Biochemist: The target is a C4-type zinc ribbon domain-containing protein from an Eisenbacteria bacterium: MNDQLQALVALQDLDLLIREAKDPERATQEEELGFPLGGVDKLERTRERLAKQIDDRLLQLYERMSRRYDRVVVRVEGSVCLGCFMGLPTAATRRVSDSRRVENCENCGRILYRI
The starting minibinder is: QEEVLQAFAYLPLKDNPDAEKKLEEYAKRLGLEAFSIVLDENGIAVGSTYRRDSEESAEEAERKFRLAARYVIIRQ

Backbone model:
């Protein structure tokens, strides 16, 4: 997986952490477990630094898709997009394995990666 | 039959030299058992597997893993 995709997957996971850190219902449960609410500012600063490492065009695609999907960057398992669970043509699957270019699912438009 | 869970967190932990130990400590405190975390050469966590003996759902286990990961980031 190339460095741009790796950074984008990390950004997506960080965005999930930020959403969960801001959920007041979770904050009560987290305090009861000994993990008090806090640190959203640190998470957001970390996101800012990571976002600066991502090509603007790719970041804009991610941000646009985030309005539609909770998970924009998804794994391909076999020939299947794990975002929409549709099969991919063999040529598309091969291109994702190449990892030199950003590939999108032709069904849902999600950004694809393979480990 | 044990449940094998995969929690993938591609987190930017490069500047936290004890990130693996802290993540393990926090995950164990939350009740997650036996798991492994691999950091790549860029210090990004790439995959983990774990098993648990509780009746927790996979979703609950993943939430606990994410909470542990959040606290590693917050406290670095």
């Amino acid at each position: 997986m190339n460095d741009q995709l790796q950074a984008l997957v990390a950004l997506q996971d960080l965005d999930l952490l930020i959403r969960e850190a801001k959920d007041p219902e979770r904050a009560t449960q987290e305090e009861e477990l000994g993990f008090p609410l806090g640190g959203v500012d640190k998470l957001e600063r970390t996101r800012e630094r990571l976002a600066k490492q991502i090509d603007d065009r790719l970041l804009q695609l991610y941000e646009r898709m985030s309005r539609r999907y909770d998970r924009v960057v998804v794994r391909v398992e076999g020939s299947v997009c794990l975002g929409c669970f549709m099969g991919l043509p063999t040529a598309a699957t091969r291109r994702v394995s190449d990892s030199r270019r950003v590939e999108n699912c032709e069904n849902c438009g999600r950004i694809l990666y393979r480990i | 039959q044990e449940e094998v869970l995969q929690a993938f967190a591609y987190l930017p932990l490069k500047d936290n030299p004890d990130a693996e130990k802290k993540l393990e400590e926090y995950a164990k405190r939350l009740g997650l058992e036996a798991f492994s975390i691999v950091l790549d050469e860029n210090g990004i966590a790439v995959g983990s597997t774990y098993r648990r003996d509780s009746e927790e759902s996979a979703e609950e286990a993943e939430r606990k893993f994410r909470l542990a990961a959040r606290y590693v980031i917050i406290r670095q």
Where do they meet?

Structural biologist: The binder's second helix lies against target L17, E20, E30 and L43. Its first helix meets target loop residue F35, and its first strand reaches target V9, D13 and I115. All structures and outcomes here are computed, not measured. Each mutant is compared with the parent, the best design so far.

Biochemist: Is complex formation favoured by editing the binder from R to K at position 29 and L to Q at 30?

Structural biologist: Strongly disfavoured, in the prediction. No reliable pose emerges. Both original residues, in the first helix, cover target F35, and L30 also meets target L33. Polar glutamine may suit that greasy patch poorly, but the edits aren't separated.

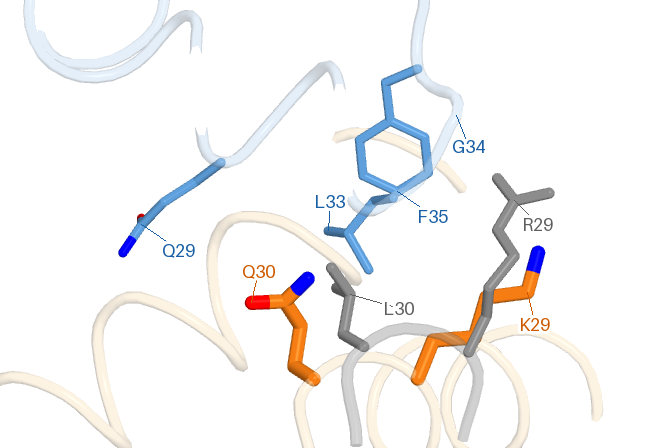
L30Q and R29K near target L33 and F35, with old side chains gray, new ones orange and target residues blue. Only one of the repeated predictions is pictured each time, with dashes for its possible hydrogen bonds; a bond that most other predictions lack is treated as absent in the text.

Biochemist: Would E to H at position 3, with L to W at 11, compromise the binder's hold?

Structural biologist: Unlikely; the predicted hold tightens, making this the parent. Loop position 3 makes no lasting contact either way. On the first strand, L11 only grazes target D13 and L17, whereas W11, in a shifted pose, meets target A10, L50 and Q53. The larger ring plausibly buries more surface, though it isn't tested alone.

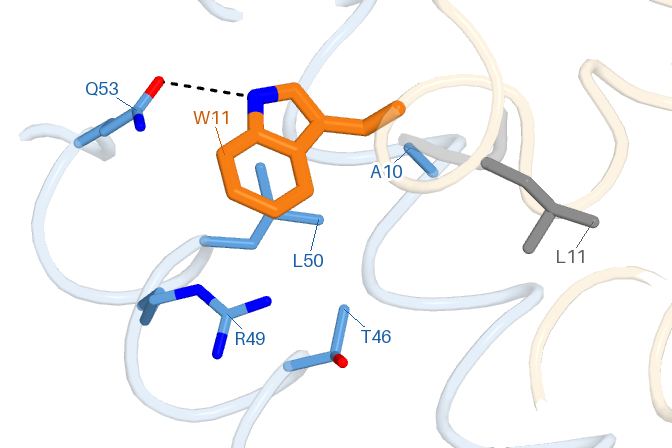
L11W near target A10, L50 and Q53, with the old binder overlaid on the new pose.

Biochemist: Is E to S at position 55, with I to E at 74, favourable?

Structural biologist: No, it is predicted to be unfavourable. Loop position 55 stays off the target. At the second helix's end, I74 touches target G39 and makes a backbone hydrogen bond to target K42; E74 instead lies against target L37, with its charge apparently unpartnered.

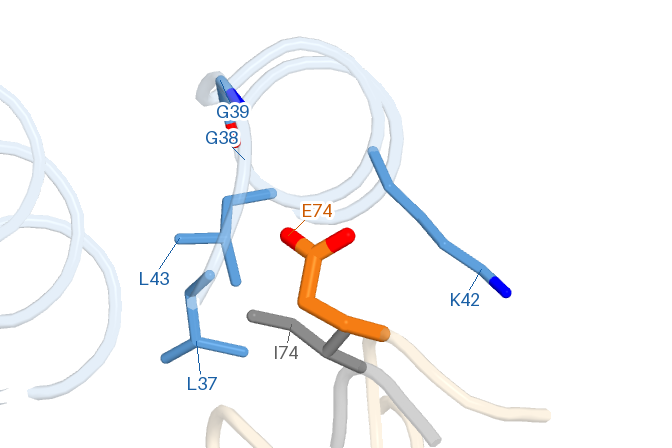
I74E near target L37, G39 and K42.

Biochemist: Is binding diminished by Y to S at position 26 and E to P at 60?

Structural biologist: Yes, predicted binding falls sharply, and no convincing complex forms. Serine removes the binder ring resting on target F35. E60 has no stable contact, but proline could disrupt the second helix. Either might be responsible.

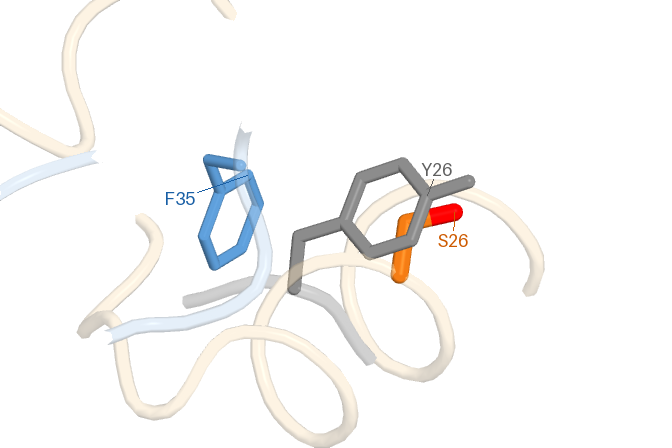
Y26S near target F35, overlaid on the parent's pose.

Biochemist: Does A to F at position 7 favour the complex?

Structural biologist: Yes, in the model, and this mutant becomes the parent. On the first strand, alanine just brushes target D13 and Y113. Phenylalanine rests against target D13 and L17, probably filling space a methyl group cannot.

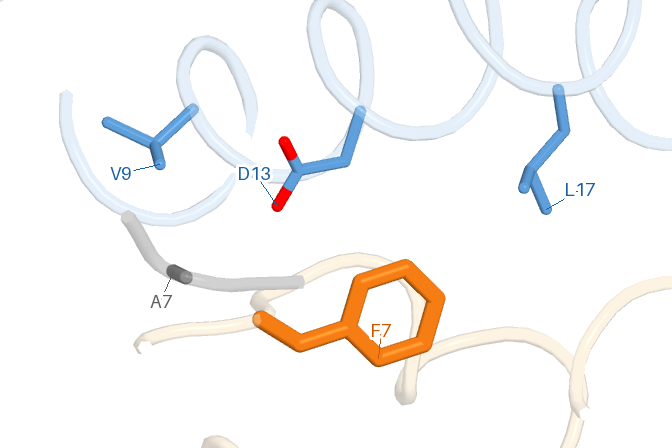
A7F near target V9, D13 and L17.

Biochemist: Would K to R at position 64 loosen the hold?

Structural biologist: Yes, severely, by prediction; the binder finds no dependable placement. K64, in the second helix, has no persistent target contact and the charge is conserved, so contacts don't explain this.

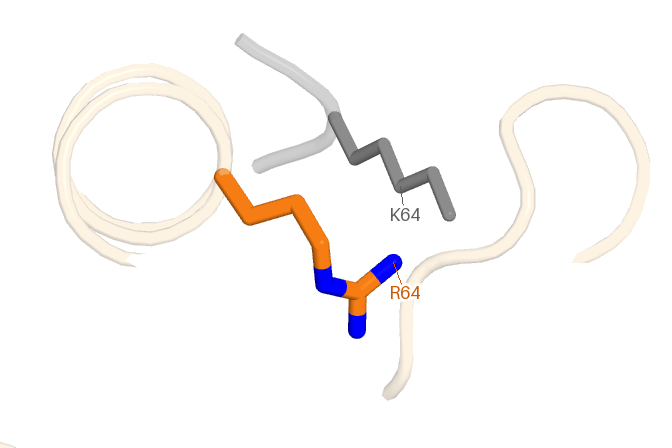
K64R overlaid on the parent's pose, with no target residue close enough to draw.

Biochemist: Is R to M at position 70, with Q to Y at 76, a favourable change?

Structural biologist: No, the prediction is far worse, without a credible pose. Binder R70 lies against target A21 and L43 and forms a salt bridge with target E30, which methionine cannot do. Terminal Q76 makes a backbone hydrogen bond to target K42. The lost charge is a plausible but unisolated cause.

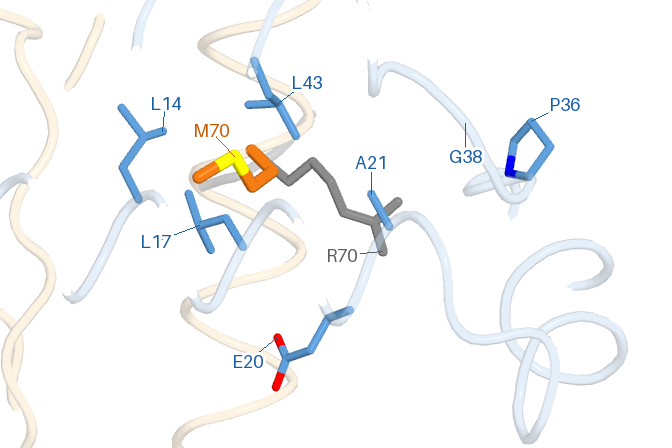
R70M near target L17, A21 and L43, overlaid on the parent's pose.

Biochemist: Is binding diminished in the mutant with R to Y at position 66?

Structural biologist: Yes, greatly in the model, which cannot place it reliably. From the second helix, R66 lays its stem across target L16 and L17 and pairs with target E20. Tyrosine offers nonpolar surface, but probably cannot replace that charge pairing.

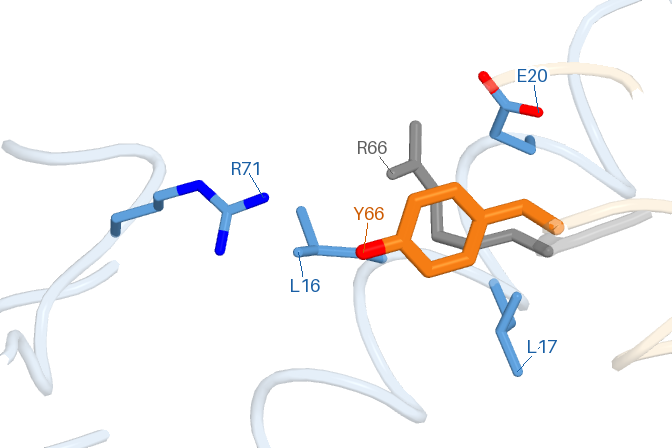
R66Y near target L16, L17, E20 and R71.

Biochemist: Is complex formation favoured by I to L at position 44 with I to E at 74?

Structural biologist: Favoured, computationally, so both edits enter the parent. On the third strand, I44 skims target Q6, while L44 meets target I115. I74 touches target G39 and L43; E74 contacts target V40 and hydrogen-bonds to the backbone of target D41, K42 and L43, as a carboxylate capping a helix might. The pose shifts: binder F8 moves to target R75 and I115, and binder F7 leaves target D13. The position 74 edit fared worse earlier, so context seems to matter.

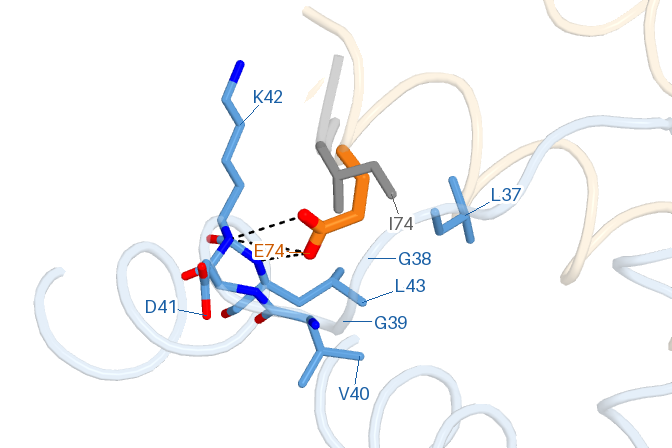
I74E near target V40, D41, K42 and L43.

Biochemist: In this parent, would R to Y at position 66 compromise the hold?

Structural biologist: Yes, the expected hold is again far weaker, with no trustworthy pose. R66 still bridges to target E20, apparently outweighing any repulsion from nearby target R71.

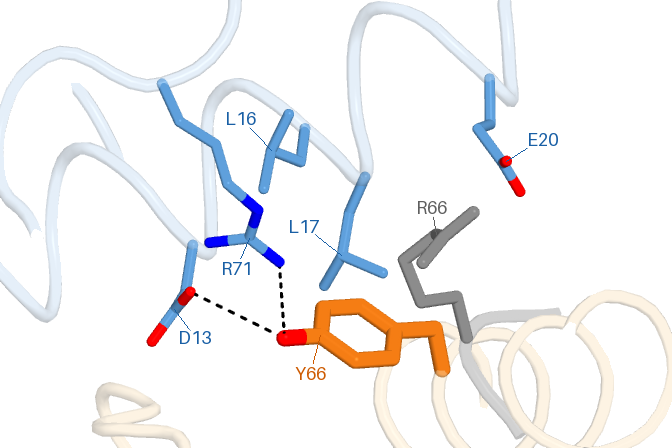
R66Y near target D13, L16, L17, E20 and R71.

Biochemist: Is D to E at position 15 favourable?

Structural biologist: No, it is modelled as unfavourable. Neither loop residue holds a target contact, yet binder E62 loses its salt bridge to target R71, and binder N42 and Y71 lose hydrogen bonds to target Q6 and F35, respectively. The effect looks indirect.

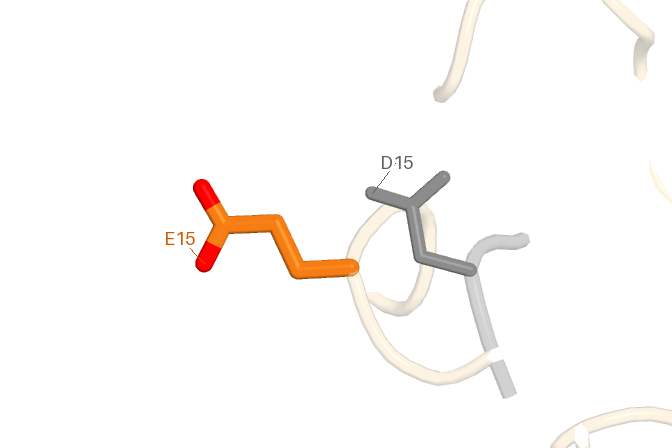
D15E, with no target residue close enough to draw.

Biochemist: Does L to Y at position 30 diminish binding?

Structural biologist: Yes, drastically, according to the prediction, and the pose becomes uncertain. Binder L30 sits against target L33. Tyrosine is bulkier and, like the earlier glutamine, has a polar tip, so a compact nonpolar residue may fit best.

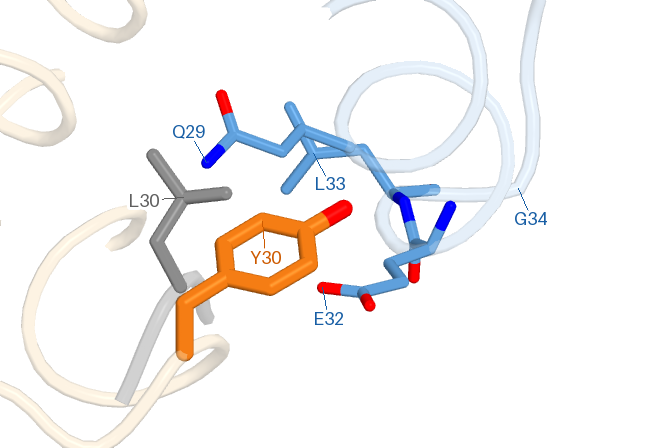
L30Y near target E32 and L33, overlaid on the parent's pose.

Biochemist: Is the complex favoured or disfavoured by F to S at position 8?

Structural biologist: Heavily disfavoured in the model. The first strand's F8 lies against target R75 and I115; serine instead hydrogen-bonds to target D13. The pose shifts, pulling binder Y10 off target M1, Q6 and V9. New contacts from binder F7 and W11 apparently cannot compensate.

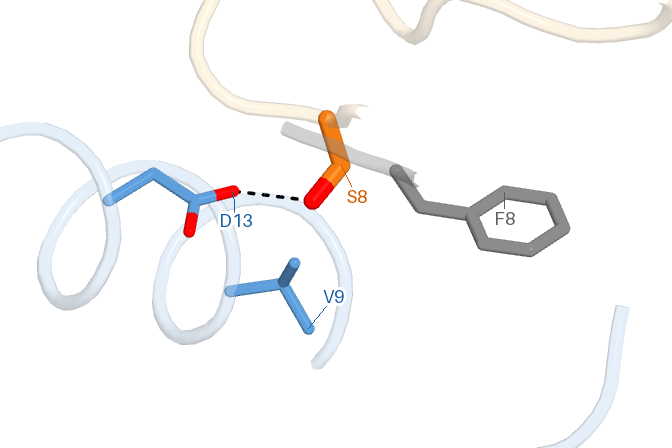
F8S near target V9 and D13, with the old binder overlaid on the new pose.

Biochemist: Would E to M at position 74 weaken the hold?

Structural biologist: Unlikely; the predicted hold stays about the same, and the parent is kept. Methionine trades glutamate's backbone hydrogen bonds for contact with target G38, so those bonds seem dispensable.

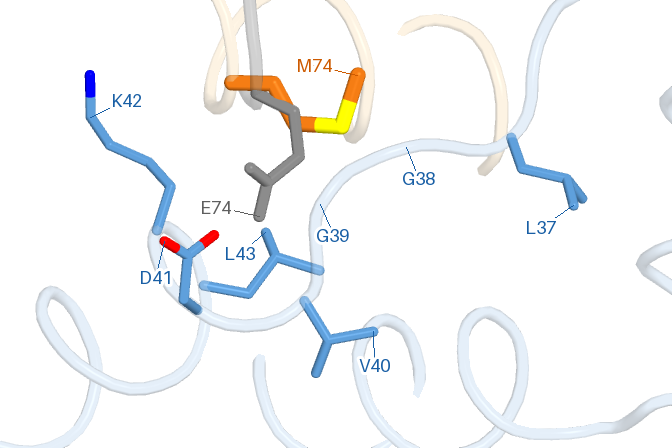
E74M near target G38, D41, K42 and L43.

Biochemist: Is F to L at position 8, with K to R at 64, favourable?

Structural biologist: No, it is predicted to be much worse. Leucine loses the ring's contacts with target R75 and I115, and position 64 remains off the interface. The pose shifts, and binder Y10 loses target M1, V9 and D13. That echoes the serine mutant, but R64 is also harmful alone in an earlier parent.

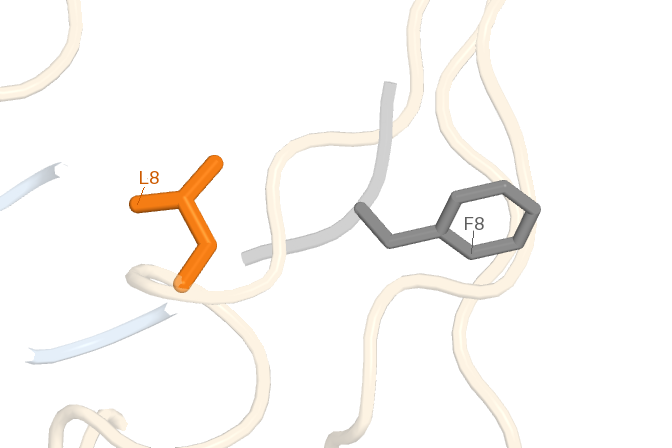
F8L, with the old binder overlaid on the new pose and no target residue close enough to draw.

Biochemist: Is binding diminished by Y to W at position 26 and R to A at 70?

Structural biologist: Yes, computed binding drops steeply, leaving no settled pose. Alanine cannot bridge to target E30 or reach target L43, and tryptophan may crowd target F35. Their shares are unknown.

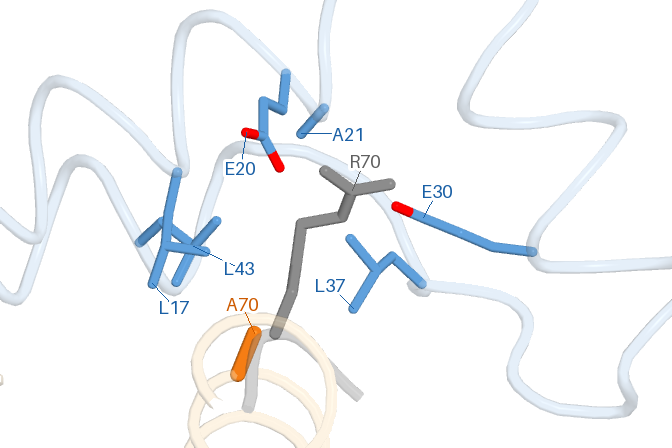
R70A near target A21, E30 and L43.

Biochemist: Do E to R at position 2 and D to E at 15 favour complex formation?

Structural biologist: They are predicted to disfavour it. Neither loop position contacts the target steadily, before or after. Binder E62 again loses target R71, as with the position 15 edit alone.

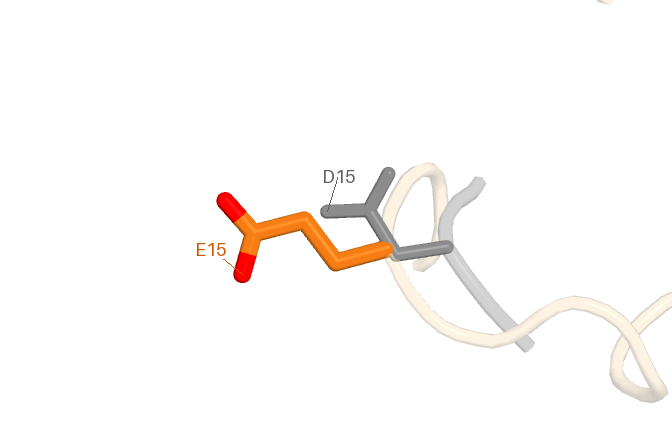
D15E, with no target residue near enough to show.

Biochemist: Which design is best overall?

Structural biologist: The one carrying H3, F7, W11, L44 and E74. It is predicted to bind far better than the start, with a confidently modelled interface: QEHVLQFFAYWPLKDNPDAEKKLEEYAKRLGLEAFSIVLDENGLAVGSTYRRDSEESAEEAERKFRLAARYVIERQ

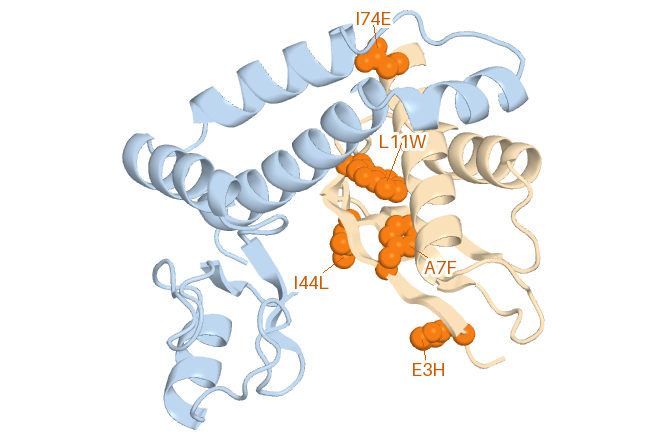
The final complex, with the target pale blue, the binder pale orange and changed side chains as orange spheres.

Biochemist: What does this target want from a binder?

Structural biologist: The predictions favour arginines at binder positions 66 and 70, pairing with target E20 and E30 while their stems cover nonpolar surface. They favour aromatic F8 against target R75 and I115, with binder L44 alongside and binder Y10 over target V9 and A10. Binder Y26 and R29 cover target F35, and a compact hydrophobe at 30 suits target L33. The evidence for 26, 29 and 70 comes only from paired edits.

Large rings at binder positions 7 and 11 accompany gains, though neither keeps a steady contact in the final pose, and 74 accepts glutamate or methionine. The models argue against removing the interface arginines, shrinking F8 or enlarging L30, and against assuming that conservative edits away from the interface, such as those at 15 and 64, are harmless.